Changing a minibinder against a DUF2147 domain-containing protein

A methionine stood out on one loop of the target, with a phenylalanine right beside it. Around this pair lay acidic side chains, strands bearing aromatic rings, and another loop with its own phenylalanine and methionine. The target was a DUF2147 domain-containing protein from Candidatus Yanofskybacteria, or possibly one domain of it.

The target sequence was: MKKEYFLKCWVGPGMFPDERSICFKDKDGNDISGFVWAGAVDEENGLVRVDICNETLDVFLVTNGGWELFMSRRVWVPKDAIVIKNKEK

The starting minibinder, 87 residues long, was: NNLPRSERPKMLRSVVRIWRNGGENGSISREQAVEELLEIIRKYGVTVERLAVDFAVLVKFHPDEPGALSEEEVEEVLREVRRRLQQ

Computed backbone of the complex, before any changes:
């Protein structure tokens, strides 16, 4: 059983057909925006797949191997911004 | 036209630097911003329309960034870039 983690985000078009823009709030409420591979995004539900790099009591440090955020590559986000989906295989 | 994925971060950083510093109170003059965008177009083989996507996201989510190009200033810069590409 494998868990996948998704970050709630605004989704928009990217520069290229295989790219999407995203925007979300960090732990302090700042807007974090950038671009990501379209395959990592669930546009209908406003989610981007992320890996968890670290965590504290209230926040996750998240990244995506293919995203390019305007100002950073890893972002602390509130745990309630994360949706966990279970993959059976 | 097929920009390798490894080049996208480099191009984006250049676009962000121009946006962040190209406003009226920024450290890059309007002429320099236009010239650097023309160089990005030449180097990476992208269109002005594709660059406009990056700027649209920046002005939408970061409208109050000090020294950055405003939405109106972005439109002025991109208009001049288009004009020079037709020379």
């Amino acid at each position: 059983m494998k868990k996948e983690y998704f970050l709630k985000c605004w989704v928009g078009p990217g520069m290229f057909p295989d790219e999407r823009s995203i925007c979300f709030k960090d732990k302090d409420g700042n807007d974090i925006s950038g671009f990501v591979w379209a395959g990592a995004v669930d546009e209908e539900n406003g989610l981007v797949r992320v890996d968890i790099c670290n965590e504290t009591l209230d926040v996750f440090l998240v990244t995506n191997g293919g995203w390019e955020l305007f100002m950073s590559r890893r972002v602390w986000v509130p745990k309630d911004a994360i949706v966990i989906k279970n993959k059976e295989k | 036209n097929n920009l390798p994925r490894s080049e996208r971060p480099k191009m984006l950083r250049s676009v962000v630097r121009i946006w962040r510093n190209g406003g009226e109170n920024g450290s890059i003059s309007r002429e320099q911003a236009v010239e650097e965008l023309l160089e990005i177009i030449r180097k990476y083989g992208v269109t002005v329309e594709r660059l406009a996507v990056d700027f649209a996201v920046l002005v939408k989510f970061h409208p109050d960034e000090p020294g950055a190009l405003s939405e109106e200033e972005v439109e002025e810069v991109l208009r001049e870039v288009r004009r020079r590409l037709q020379q």

Nothing was measured in a laboratory: the structures were predicted, and each effect was judged by the model's score for the interface.

The binder met the target mainly through its first and third helices. A script chose the changes, and each mutant was made from, and compared with, the best design so far, which I'll call the incumbent.

The first mutant combined R8H and L58M. The binder's Arg8, on helix 1, lay against the target's Met15 and Phe16 and formed a salt bridge with Glu19, while Leu58, on helix 3, touched the target's Phe70. This mutant was a poorer predicted binder. The model could not place it with confidence. Histidine is shorter than arginine and mostly neutral, so a lost salt bridge was plausible, though either change could have been responsible.

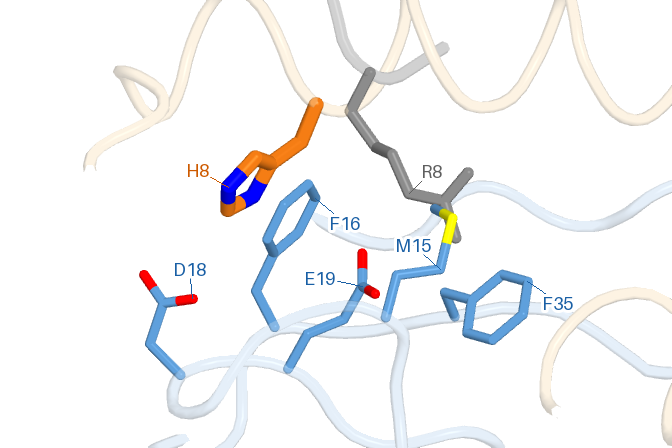
R8H is shown with the old side chain gray, the new one orange, and target residues including Met15, Phe16 and Glu19 blue. The close-ups each come from a single predicted structure, whose polar contacts are dashed; the text counts only contacts that most of the models share.

E65D shortened an acidic side chain in a binder loop that had no steady contact with the target. Predicted binding stayed about the same, and the incumbent was kept. Asp65 found no steady partner either, which probably explained the indifference.

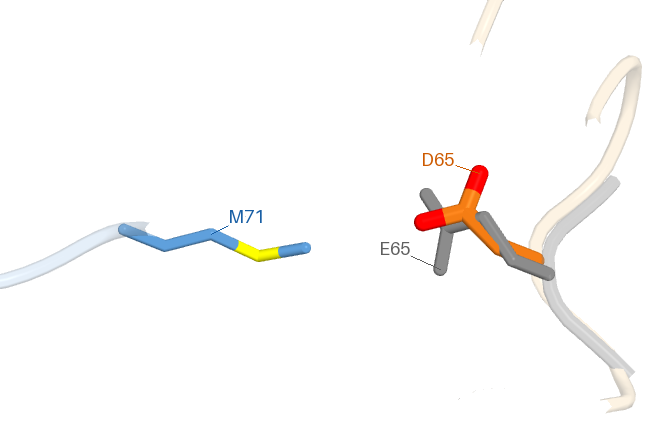
E65D is shown with the target's Met71.

Next came R5M with H62Q. On helix 1, Arg5 paired with the target's Asp18 and leaned on Trp37. The binder's loop residue His62 touched the target's Asp31 and hydrogen-bonded to Ser33. The pair was inferior by the score. No reliable arrangement of the complex emerged, and with polar contacts at stake in both places, the cost could not be assigned to one.

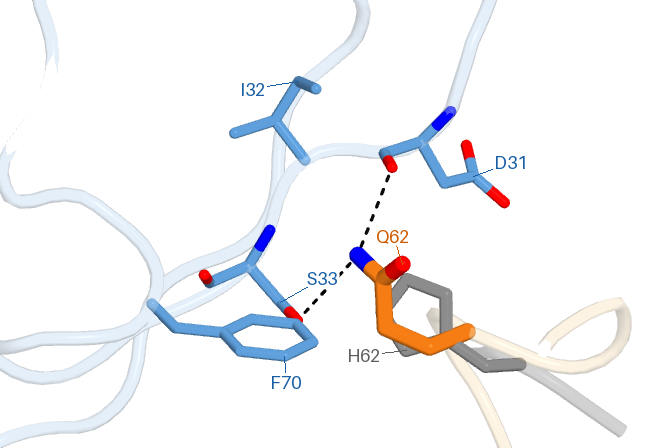
H62Q is shown with the target's Asp31, Ile32, Ser33 and Phe70.

R5G, on its own, removed the side chain that reached the target's Asp18 and Trp37. It was predicted to bind worse. Its position on the target was uncertain, but this single change suggested that Arg5 mattered here, perhaps through its salt bridge. Glycine may also have loosened the helix.

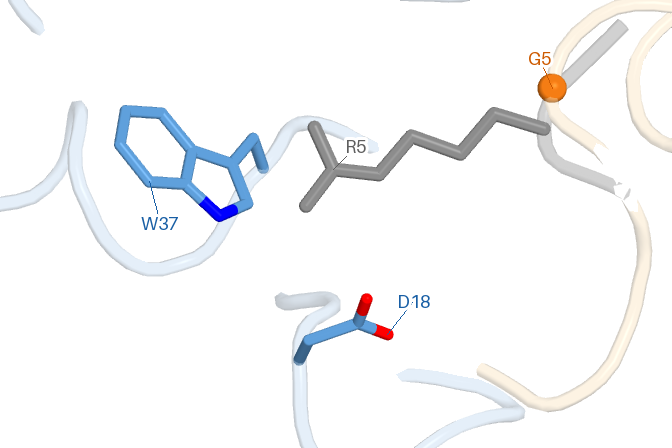
R5G is laid onto the incumbent's pose, beside the target's Asp18 and Trp37.

Another mutant joined V57Y to H62L. Val57, on helix 3, rested on the target's strand residues Ser21 and Phe35, and His62 met Asp31 and Ser33. The result was a poorer predicted binder, with no trustworthy placement to inspect. Tyrosine may have crowded the strands, and a leucine side chain could not have kept the hydrogen bond.

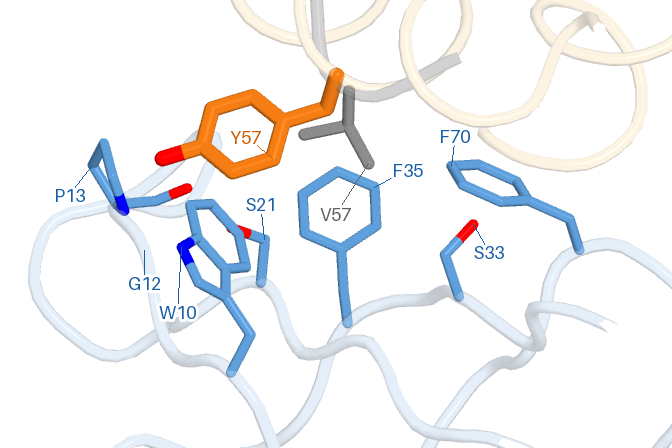
V57Y is overlaid on the incumbent's pose, among target residues including Trp10, Ser21 and Phe35.

R5F and V46L replaced the arginine facing the target's Asp18 and Trp37 and a loop valine that grazed its Met15. By the score, this mutant was inferior. The model settled on no convincing complex, so I can only suggest that an aromatic ring was a poor substitute for a positive charge near Asp18.

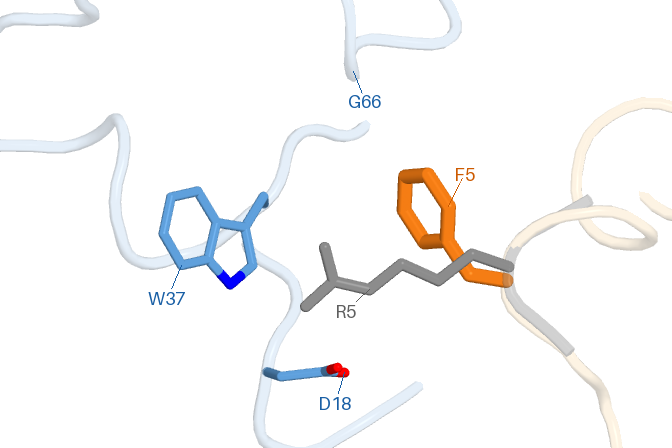
R5F is superimposed on the incumbent's pose, with the target's Asp18, Trp37 and Gly66.

L12R changed a helix 1 leucine that lay against the target's Phe35 and Glu68. This mutant was predicted to bind better, and it became the incumbent. Arg12 kept the contact with Phe35 and formed salt bridges with Glu19 and Glu68. Nearby, the binder's Arg8 gained a bridge to Asp18 while leaving Met15, and its Asn2 and Met11 reached Phe16. Arginine probably suited this spot because its hydrocarbon stem could cover a ring while its charged tip met the surrounding acids.

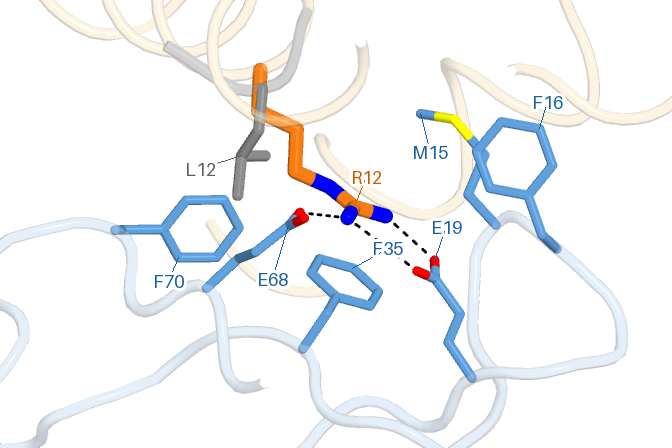
L12R is shown among target residues including Glu19, Phe35 and Glu68.

With Arg12 in place, R5Q and R8T were made together. Arg5 still met the target's Asp18 and Trp37, and Arg8 lay on Phe16 while bridging to Asp18 and Glu19. The mutant was a poorer predicted binder. Gln5 only brushed Asp18, Thr8 hardly reached Phe16 and Glu68, and the binder's Asn2 left Phe16. Losing the salt bridges to this acidic patch was the likely cost.

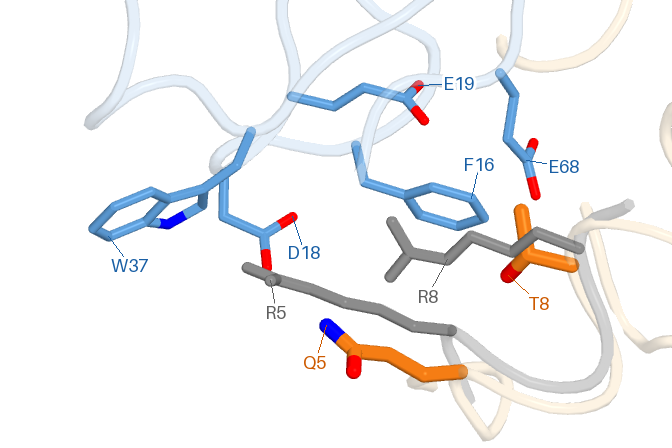
R8T and R5Q are shown with the target's Phe16, Asp18, Glu19, Trp37 and Glu68.

R50H came with H62N. Arg50, on helix 3, covered the target's Met15 and Phe16, while His62 touched Asp31 and Met71 and hydrogen-bonded to Ser33. This combination was predicted to bind worse. His50 kept both partners, but Asn62 made only a glancing contact with Ser33, and the binder's Met11 lost Phe16. The contacts pointed toward position 62, although the change there was not tested alone.

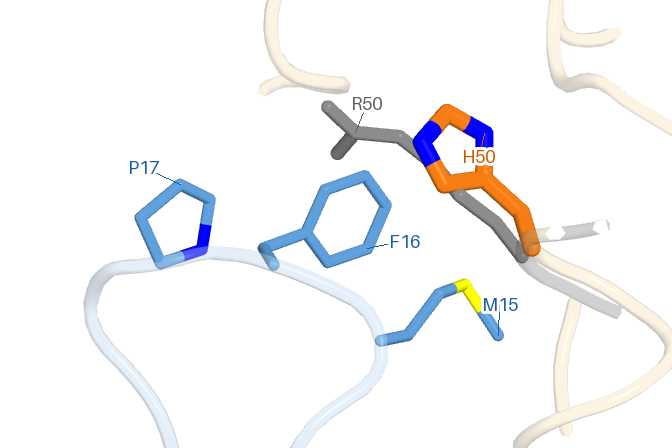
R50H is shown beside the target's Met15, Phe16 and Pro17.

R5N and R50Y exchanged the arginine at the target's Asp18 and Trp37 and the one over its Met15 and Phe16. The score put this mutant below the incumbent. Tyr50 still covered the same pair, whereas Asn5 scarcely reached Asp18 and the binder's Asn2 came off Phe16. The missing charge at position 5 again offered a reasonable explanation.

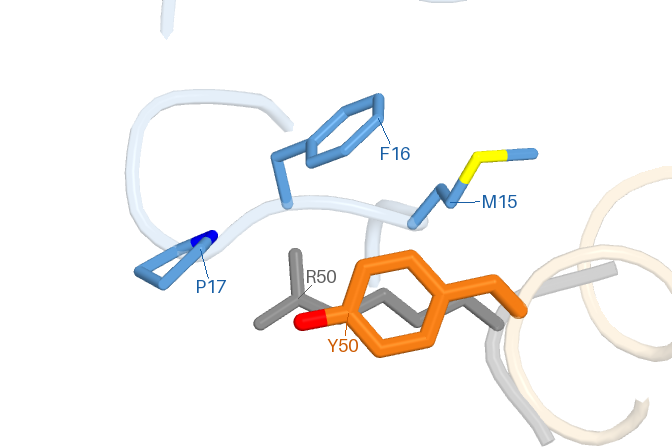
R50Y is shown with the target's Met15, Phe16 and Pro17.

P9A and V16Y both fell in helix 1, where Pro9 touched the target's Glu68 and Val16 its Phe70. The mutant was superior by the score, and both changes were carried forward. Tyr16 spanned Phe70 and Met71, while Ala9 barely met Glu68. The binder's Asp54 gained Phe70, though its Asn2, Arg5 and Phe61 lost Phe16, Trp37 and Ser33, respectively. The larger ring may have covered the hydrophobic loop more fully, and alanine may have favored the helix; their shares could not be separated.

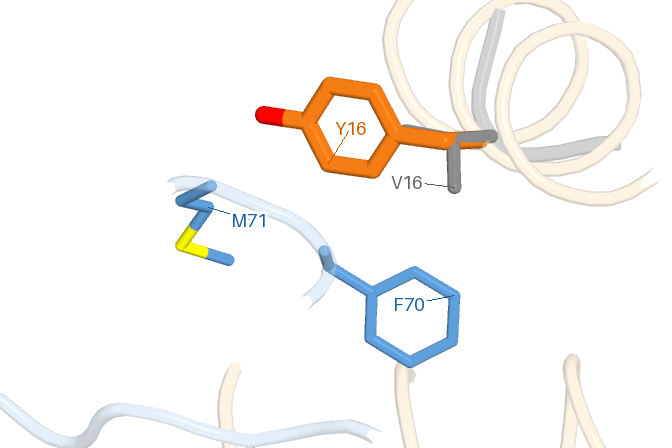
V16Y is shown with the target's Phe70 and Met71.

On helix 3, V57A was paired with F61Y. Val57 now sat against the target's Phe35 and Phe70, and Phe61 against Trp10 and Cys23. This was a far poorer predicted binder. Ala57 only skimmed Ser21 and Phe35. Tyr61 left Trp10, lay along Ser21, Ile22, Cys23 and Ser33, and hydrogen-bonded to Ser21 and the backbone of Gly12. The binder's Val46, Val53 and Asp54 also lost contacts with target rings. Apparently the new hydrogen bonds did not repay the lost hydrophobic packing.

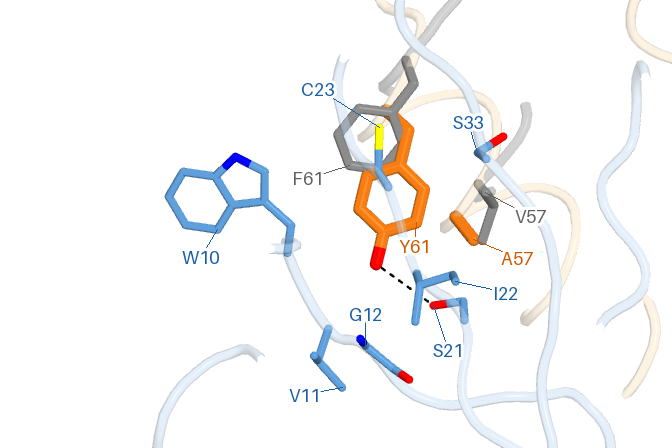
F61Y and V57A are shown among target residues including Trp10, Gly12, Ser21 and Cys23.

N1R and L51F changed the binder's first residue, which had no steady partner, and a helix 3 leucine that just reached the target's Met15. The mutant was predicted to bind much worse. Arg1 remained free and Phe51 settled against Met15, but the binder's Asp54 lost Phe70 and its His62 lost Met71. The bulky ring may have shifted the helix, though the contacts did not explain so large a drop.

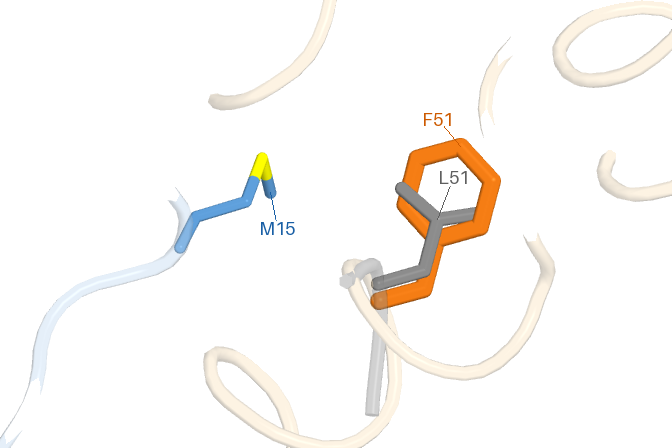
L51F is shown beside the target's Met15.

L3A trimmed a leucine in the binder's opening loop that rested on the target's Phe16. It proved inferior by the score. Ala3 hardly touched the ring, and the binder's Tyr16 lost Met71. Even this outlying position seemed to contribute, probably by helping to bury Phe16.

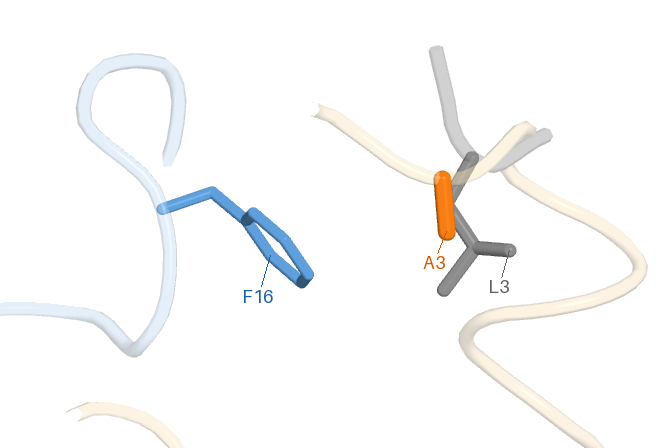
L3A is shown beside the target's Phe16.

R50Q and D54H lay a turn apart on helix 3. Arg50 covered the target's Met15 and Phe16, while Asp54 touched Met15, Phe35 and Phe70 and sat close to the like charge of Glu19. This mutant was a better predicted binder and took over as the incumbent. His54 kept that packing without the negative charge, and Gln50 touched Met15 and hydrogen-bonded to its backbone. The binder's Arg12 gained Met15 and recovered a bridge to Glu68 that had lapsed, while its Val57 lost Phe35. Relief of charge repulsion was an attractive explanation, but Gln50 could have contributed too.

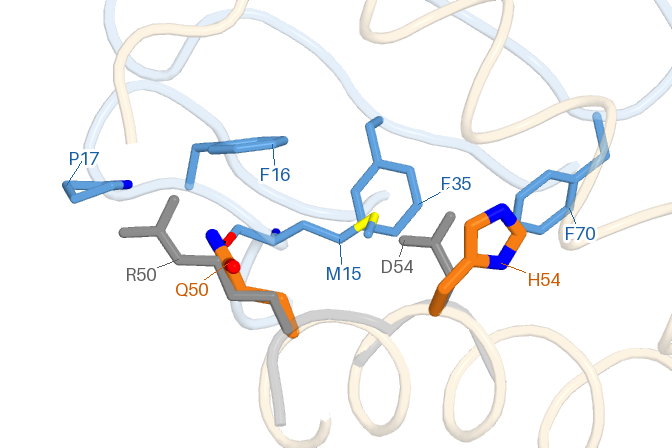
D54H and R50Q are shown with target residues including Met15, Phe16, Phe35 and Phe70.

R12H was then combined with F61L. Arg12 lay on the target's Met15 and Phe35 and bridged to Glu19 and Glu68, while Phe61 touched Trp10, Cys23 and Asp31. By the score, the mutant was far inferior. His12 kept the packing but offered only a hydrogen bond to Glu19 in place of the salt bridges, and Leu61 held Trp10 and Cys23 without Asp31. Other contacts shifted, with the binder's Leu3 leaving Phe16 and its Val53 trading Met15 and Phe35 for Pro13. The lost charge probably mattered, given the earlier result of L12R, and the lost ring may have added to the cost.

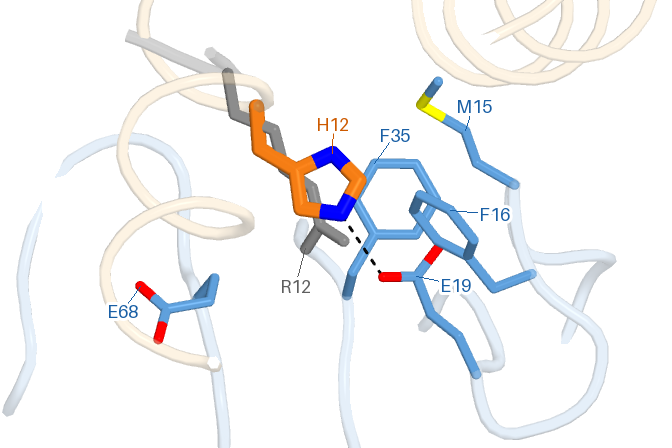
R12H is shown among target residues including Met15, Glu19, Phe35 and Glu68.

N1Q accompanied V53A. Asn1 lightly touched the target's Phe16, and Val53, on helix 3, fitted against Gly14, Met15 and Phe35. The pair was predicted to bind worse. Gln1 behaved much as before, but Ala53 only grazed the valine's partners, so looser packing there was the likelier cause.

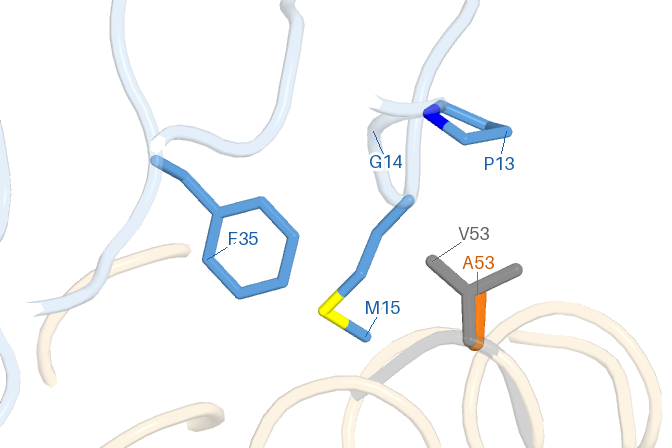
V53A is shown with the target's Pro13, Gly14, Met15 and Phe35.

V53F and V57F enlarged the valine at the target's Gly14, Met15 and Phe35 and the valine at its Phe70. A much poorer predicted binder resulted. Phe53 lay on Pro13 and Gly14, having left Met15 and Phe35, while Phe57 spread across Trp10, Ser21, Ser33, Gly34, Phe35 and Phe70. Wider contact did not mean a better fit, perhaps because the rings were too large to let the helix sit closely.

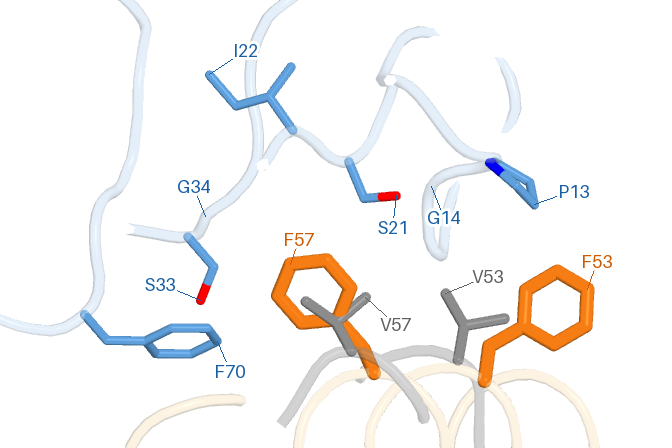
V57F and V53F are shown among target residues including Pro13, Gly14, Ser21, Ser33 and Phe70.

The best design overall therefore carried P9A, L12R, V16Y, R50Q and D54H. It was a far better predicted binder than the starting design, and its interface was modelled with confidence.

Its sequence was: NNLPRSERAKMRRSVYRIWRNGGENGSISREQAVEELLEIIRKYGVTVEQLAVHFAVLVKFHPDEPGALSEEEVEEVLREVRRRLQQ

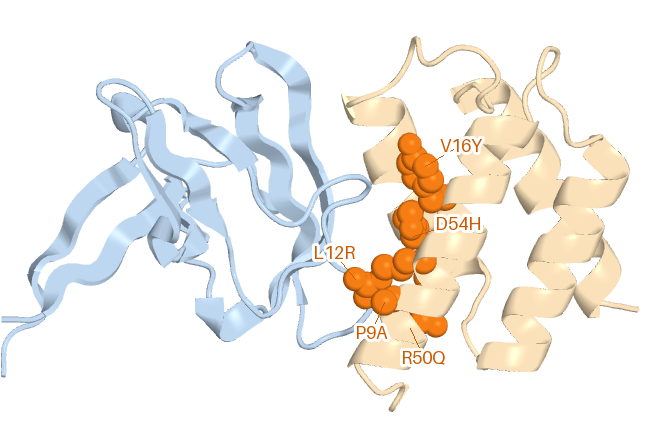
The whole final complex is shown with the target pale blue, the binder pale orange, and side chains that differ from the start as orange spheres.

So what did this target want from a binder? Along helix 1, the predictions favored long, positive side chains facing the target's Asp18, Glu19 and Glu68. Arg12 had the clearest support, with Arg8 bridging alongside it. Every mutant that replaced Arg5 fared worse, although in the final model that arginine hydrogen-bonded to the backbone of the target's Gly65 instead of pairing with Asp18.

Around those charges, the predictions favored hydrophobic cover: the binder's Leu3, Met11 and Val46 sat on the target's Phe16, and its Tyr16 on Phe70 and Met71. On helix 3, they favored Gln50 at the backbone of the target's Met15, a largely neutral His54, and compact valines at 53 and 57. Beyond these, the binder's Phe61 supplied a nonpolar ring for Trp10 and Cys23, and its His62 a hydrogen bond for Ser33.

The predictions argued against stripping the arginines from helix 1, leaving an acid near the target's Glu19, shortening the binder's Leu3, shrinking or enlarging its valines at 53 and 57, adding bulk at 51, or replacing Phe61 or His62. Most of these preferences came from paired changes, so they were less certain than those at positions 3, 5 and 12, where a change was tested alone.